Client: The target is a DUF1510 domain-containing protein from Listeria, possibly just one domain of it, and the binder is a nanobody.

Target: MIPTEQKGDHINSYEMDSQDWSEKVAAFSEATGIDKGDMTVWYVGRGENPATQSVGTISTKEDPDKAYRIYITWKDGSGWQPTKVEELKSNDKKN

Starting nanobody: DVQLQASGGGSVQAGGSLRLSCVASQNISSLFAIGWYRQVPGSQRERVALITIVKIKYAGSVEGRFTISRDNAKNSIYLQMNNLKPEDSAVYYCRALTGGVYWGQGTQVTVSS

Modelled complex:
Amino acid sequence: MIPTEQKGDHINSYEMDSQDWSEKVAAFSEATGIDKGDMTVWYVGRGENPATQSVGTISTKEDPDKAYRIYITWKDGSGWQPTKVEELKSNDKKN
Amino acid sequence: DVQLQASGGGSVQAGGSLRLSCVASQNISSLFAIGWYRQVPGSQRERVALITIVKIKYAGSVEGRFTISRDNAKNSIYLQMNNLKPEDSAVYYCRALTGGVYWGQGTQVTVSS
Repeated sequence: MIPTEQKGDHINSYEMDSQDWSEKVAAFSEATGIDKGDMTVWYVGRGENPATQSVGTISTKEDPDKAYRIYITWKDGSGWQPTKVEELKSNDKKN
Repeated sequence: DVQLQASGGGSVQAGGSLRLSCVASQNISSLFAIGWYRQVPGSQRERVALITIVKIKYAGSVEGRFTISRDNAKNSIYLQMNNLKPEDSAVYYCRALTGGVYWGQGTQVTVSS
């Protein structure tokens, strides 16, 4: 399976339903085992290097209070790769 | 850098069992996702089993027959494969996620009818 279908210089995009958004969500799914259909994505934002790093906050749909923070890094030729996963004490992105 | 060494492949008749092992070069408690993948020539690798800090998952074709487990004391991840079928024949790879993506070398599983 090709990890990314993006070509050319990568642009880190936060537009929902964009290709880059979809690939970030796929990376969150890979890191946690939560299928997209069972996932709530509460937040996706910049990491320390905004061009190449993003951080997501997700949960299952069944348990929105049990959230995880997923750190991902863009690797040319490979796509978004998970680098760290944290279980949060509370869902700090839930309203 | 994590090095993974997979072993335990071999030939069995349909209905038989095999146990695959994957030994990591560092403490596996730091790995946040560990999985077994398999590949038939001409196809992409497919995930067979996954263990993360969230859950354990199996491909539908192996659920109920395969069990992934970990033994932190031995820095080892296992795949117990029961009731093997010819369609389970493939090269099996272990894979770990931590600060990067790491693959073991493959181990061949051949199931004859």

How does it sit?

Consultant: All structures and binding effects here are computed predictions, with no experimental measurements behind them. Numbering is sequential along each chain, not by an antibody scheme.

The nanobody's Phe32, in CDR1, lies against a target strand from Pro82 to Val85. CDR2 spans the target's Tyr68, Val85 and the stretch from Thr32 to Asp35, where a helix runs into a loop. In CDR3, Arg95 forms a salt bridge with target Glu30.

Client: The first step is L97I. CDR3's Leu97 only grazes target Glu30 and Ala31. Would the variant bind better or worse?

Consultant: Neither; it is predicted to bind about the same. Isoleucine meets target Ala31, Pro82 and Thr83, but binder Phe32 loses Pro82, so the effects may cancel.

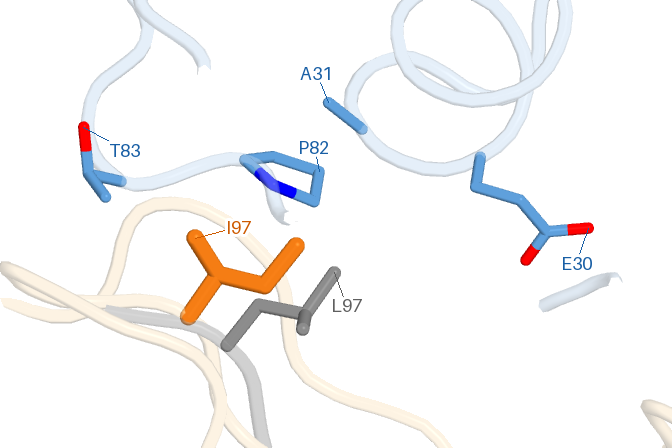
L97I beside target Glu30, Ala31, Pro82 and Thr83, with the old side chain gray, the new one orange and the target's residues blue. Here and below, any dashes link polar atoms that lie close in one sampled model; the discussion ignores those that don't recur across predictions.

Client: Gly99, also in CDR3, brushes target Thr83. Does G99L disrupt association?

Consultant: No, predicted association is essentially unaffected. Leucine rests against Thr83, but nonpolar bulk here apparently adds little.

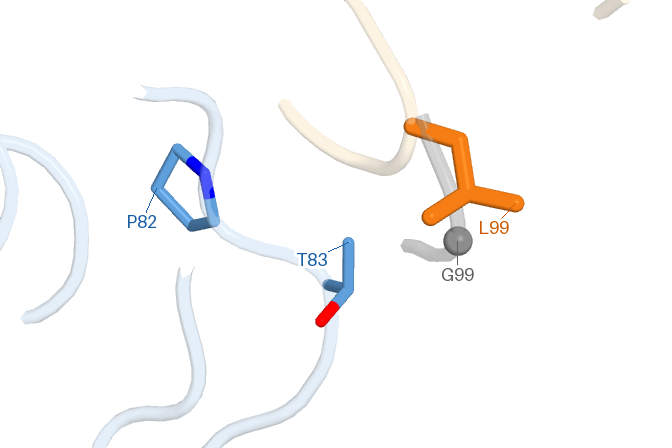
G99L with target Pro82 and Thr83.

Client: CDR2's Ile53 sits against target Tyr68 and Val85. Is I53R bad news for binding?

Consultant: Yes, predicted binding suffers badly, and no reliable pose emerges. A charged group is probably a poor fit for this hydrophobic patch.

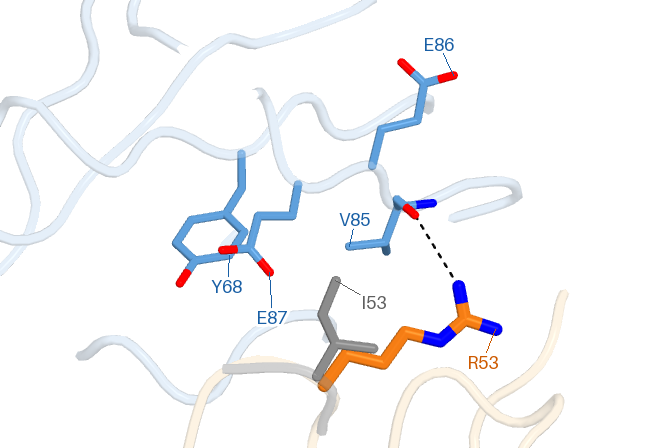
I53R with target Tyr68, Val85, Glu86 and Glu87.

Client: Leu50, in CDR2, just reaches target Glu30 and Gly33. How would L50H change the interaction?

Consultant: It is expected to weaken it. Histidine only skims Gly33, and binder Lys55 and Lys57 stop packing against that residue. The polar ring may unsettle CDR2's fit.

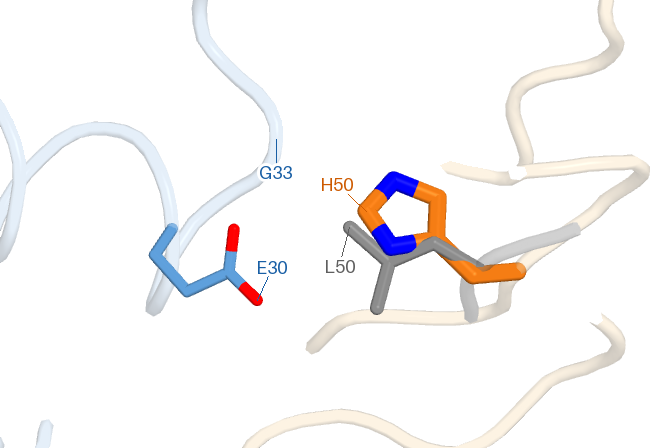
L50H with target Glu30 and Gly33.

Client: CDR2's Val54 nestles among target Thr32, Ile34 and Tyr68. Would V54H bind better or worse?

Consultant: Worse, by prediction. Histidine keeps Ile34, and its backbone hydrogen-bonds to that of Thr32, but the Tyr68 contact goes, and binder Lys55 slips off target Gly33. The niche seems to suit something smaller.

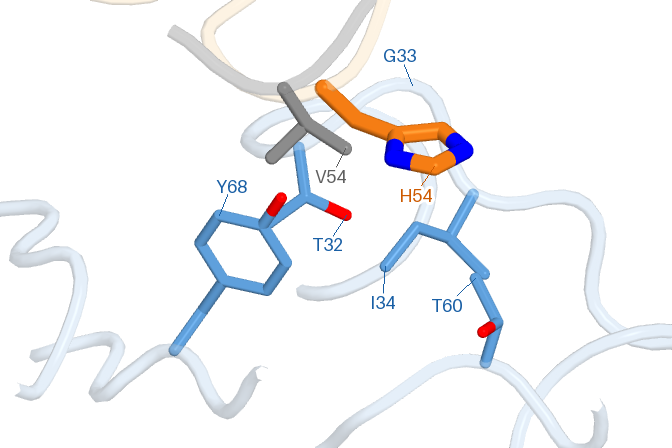
V54H with target Thr32, Ile34 and Tyr68.

Client: Back to Ile53, against target Tyr68 and Val85. Does I53L disrupt association?

Consultant: No, modelled association holds about level. Leucine keeps Val85 while losing Tyr68, suggesting that hydrophobic cover of Val85 matters more here.

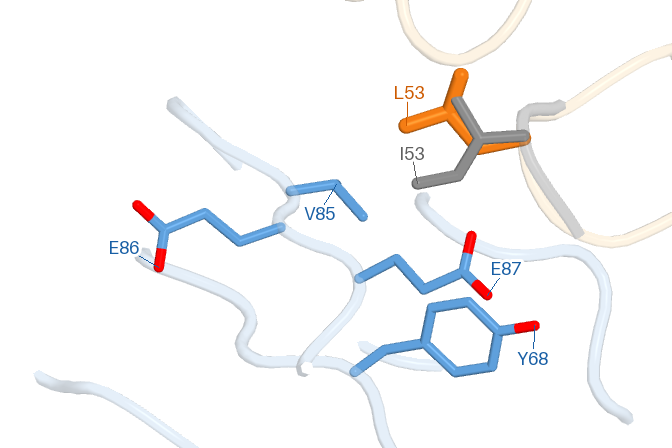
I53L with target Tyr68 and Val85.

Client: Is V54Y bad news, given valine's contacts with target Thr32, Ile34 and Tyr68?

Consultant: Yes, predicted binding suffers. Tyrosine touches target Ile34 and Thr60 and makes the same backbone bond as histidine, but it too loses Tyr68, and binder Lys55 again leaves target Gly33. Both rings are probably too bulky.

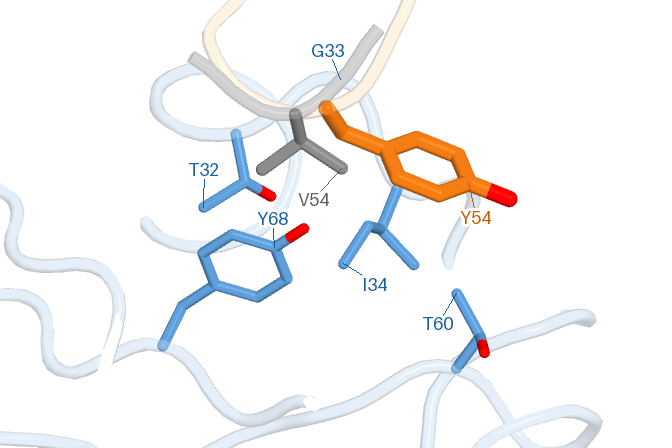
V54Y with target Thr32, Ile34, Thr60 and Tyr68.

Client: How would L97N change things, with leucine only grazing target Glu30 and Ala31?

Consultant: It likely wouldn't change predicted binding. Asparagine lightly touches target Glu30 and Pro82, so this edge position seems not to require a hydrophobic group.

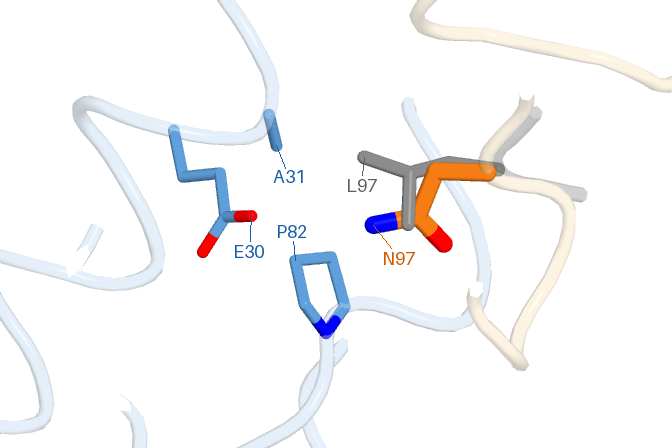
L97N with target Glu30, Ala31 and Pro82.

Client: CDR2's Thr52 leans on target Thr32 and hydrogen-bonds to its backbone. Would T52S bind better or worse?

Consultant: Predicted binding is worse. Serine keeps both interactions, although binder Phe32 loses target Pro82. Threonine's methyl group may steady the loop, but the contacts don't settle it.

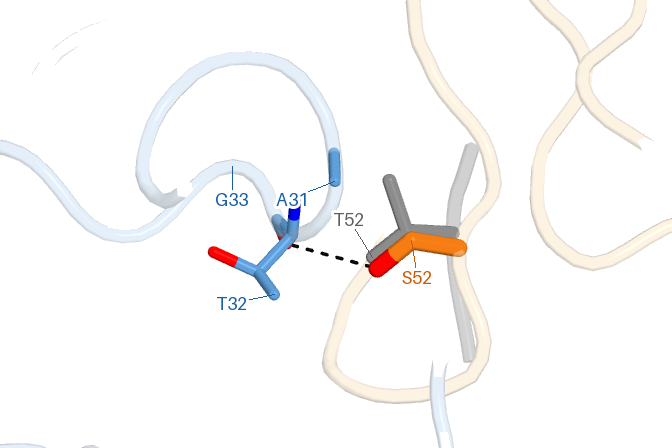
T52S with target Ala31, Thr32 and Gly33.

Client: CDR2's Lys57 lies against target Gly33, hydrogen-bonds to its backbone and forms a salt bridge with target Asp35. Does K57E disrupt association?

Consultant: No, computed association is about the same. Glutamate makes no lasting contact, but binder Lys55 takes over the bond to Gly33, which may compensate. The salt bridge looks dispensable in this design.

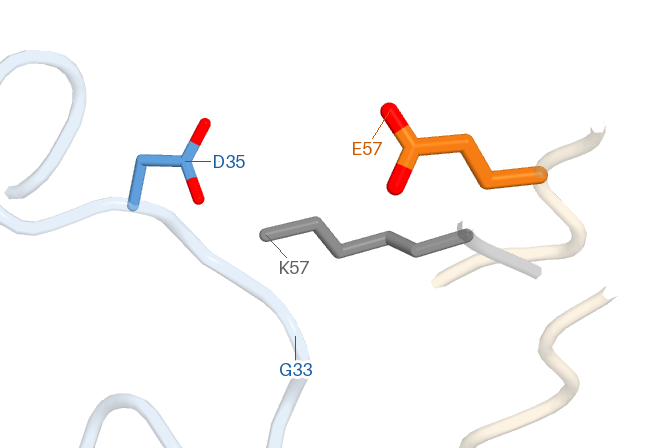
K57E with target Gly33 and Asp35.

Client: The working design is still the original, with Ile53 against target Tyr68 and Val85. Is I53Y bad news?

Consultant: No, good news: predicted binding rises, and I53Y enters the working design. Tyrosine contacts Val85 but not Tyr68, and binder Phe32 gains target Ala31. Leucine also kept Val85 without benefit, so the broad, uncharged ring may cover that surface better.

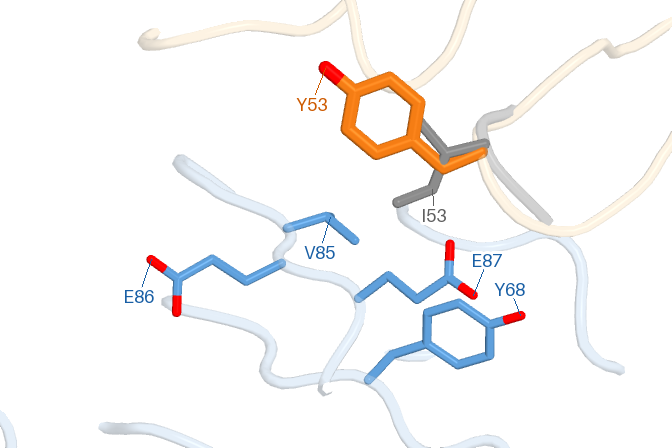
I53Y with target Tyr68, Val85, Glu86 and Glu87.

Client: In this design, binder Leu97 rests on target Glu30. How would L97T change the interaction?

Consultant: It is predicted to weaken it sharply, leaving no trustworthy pose. Isoleucine and asparagine were tolerated, so neither branching nor polarity alone explains this. Those changes came before Tyr53, which may matter.

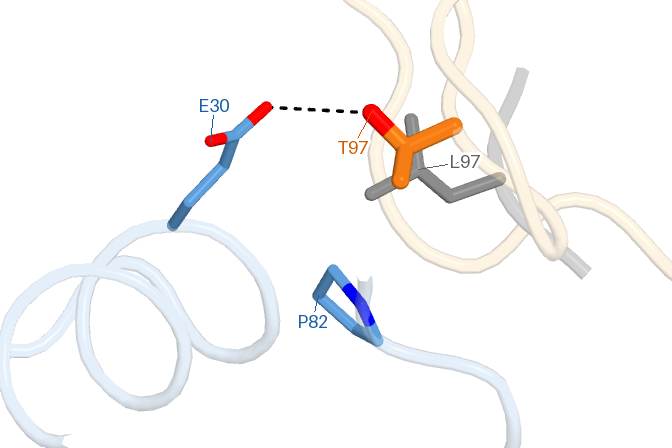
L97T with target Glu30 and Pro82.

Client: Binder Lys57 still touches target Gly33 and pairs with Asp35. Would K57R bind better or worse?

Consultant: Far worse, by prediction, with no dependable pose. Arginine's larger head may not fit, but that is a guess. Since glutamate was tolerated earlier, a lost salt bridge is an unlikely explanation.

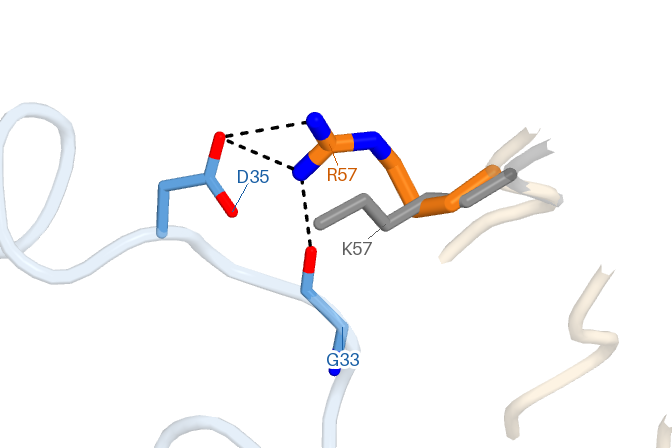
K57R with target Gly33 and Asp35.

Client: Binder Gly99 now brushes target Gln81 and Thr83. Does G99D disrupt association?

Consultant: No, association is predicted to improve, and G99D joins I53Y in the working design. Aspartate only skims Thr83, so contacts don't explain the gain. Its charge may suit this edge of the interface, where leucine added nothing.

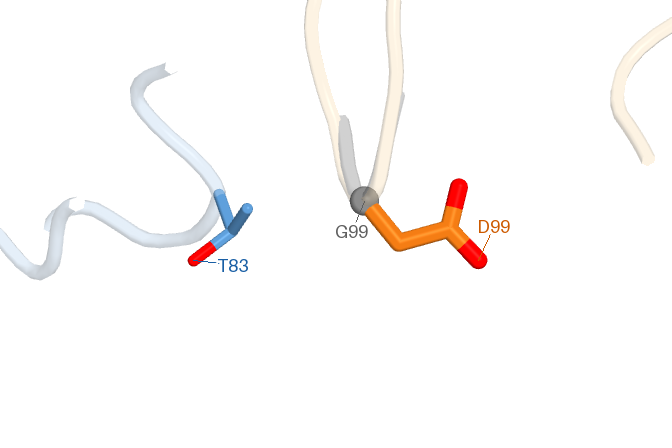
G99D with target Thr83.

Client: CDR1's Ala33 lightly touches target Glu30 and Ala31. Is A33N bad news?

Consultant: No, it's neutral news for predicted binding, so alanine stays. Asparagine hydrogen-bonds to the backbone of Glu30, while binder Leu97 loses its hold on that residue, perhaps an even trade.

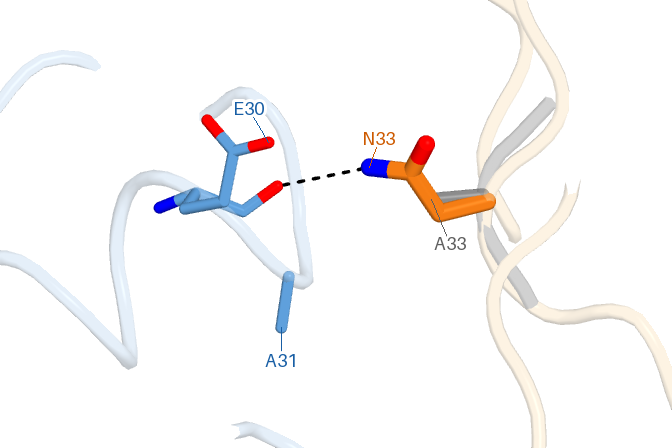
A33N with target Glu30 and Ala31.

Client: CDR3's Gly100 just reaches target Gln81. How would G100N change the interaction?

Consultant: It is expected to weaken it, despite a new hydrogen bond to Gln81. Glycine may allow a backbone shape that is worth more than the bond.

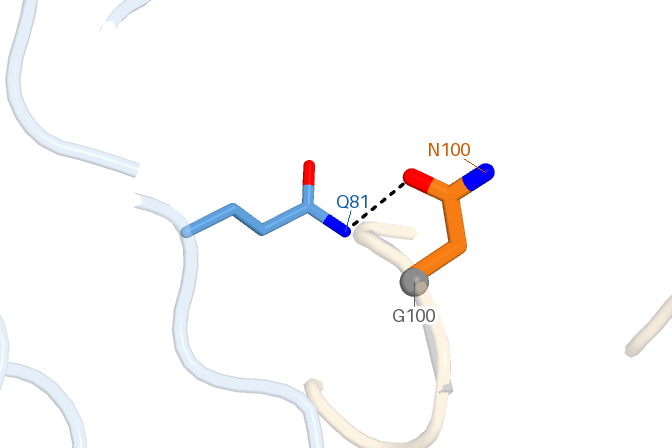
G100N with target Gln81.

Client: CDR3's Thr98 grazes target Pro82, Thr83 and Lys84. Would T98G bind better or worse?

Consultant: Better, by prediction, so the working design takes T98G. Glycine only brushes Pro82 and Thr83. With no new contact to credit, the gain may come from a loop that settles more easily.

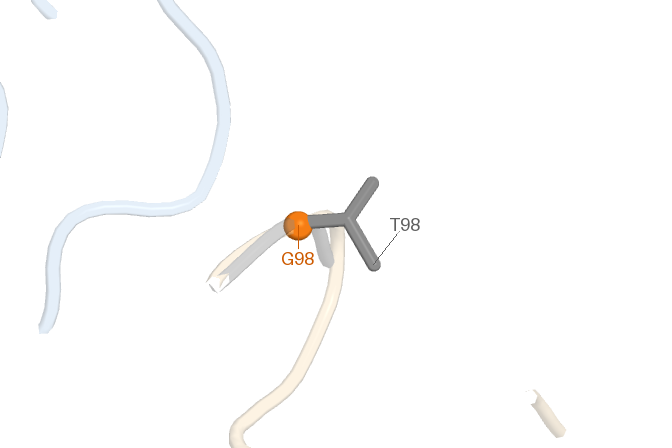
T98G, with no target residue close enough to be drawn.

Client: Which design comes out best overall?

Consultant: The one carrying I53Y+T98G+G99D. It is predicted to bind far better than the starting nanobody, and its modelled interface is a confident one.

Final nanobody: DVQLQASGGGSVQAGGSLRLSCVASQNISSLFAIGWYRQVPGSQRERVALITYVKIKYAGSVEGRFTISRDNAKNSIYLQMNNLKPEDSAVYYCRALGDGVYWGQGTQVTVSS

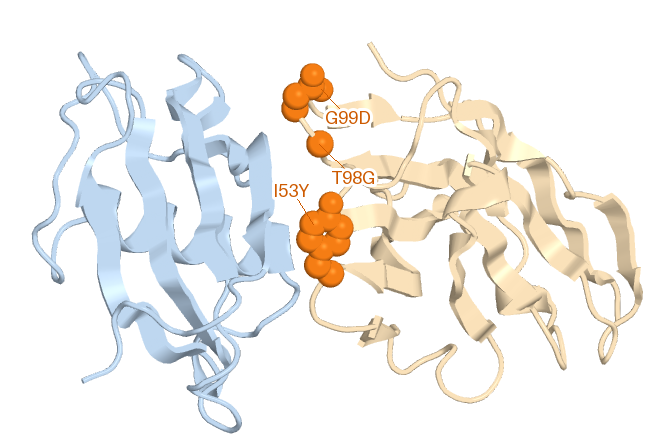
The whole final complex, with the target pale blue, the binder pale orange and the side chains that differ from the start as orange spheres.

Client: So what does this target want from a binder?

Consultant: The predictions favor a hydrophobic center: binder Phe32 across target Ala31 and Pro82 to Val85, tyrosine at 53 over target Val85, and a compact valine at 54 among target Thr32, Ile34 and Tyr68. They also favor threonine at 52, bonded to target Thr32.

Around that, binder Lys55 and Lys57 meet target Gly33, Lys57 pairs with target Asp35, and Arg95 with target Glu30. In CDR3, the predictions favor glycine at 98 and 100 with aspartate between, while binder Leu97 touches target Glu30 and Val101 touches target Gln81. Phe32, Lys55, Arg95 and Val101 are never varied, so their importance rests on contacts alone.

On the binder, the predictions argue most strongly against arginine at 53 or 57 and threonine at 97, and also against rings at 54, histidine at 50, serine at 52 and asparagine at 100. An extra hydrogen bond alone is no guarantee of better predicted binding.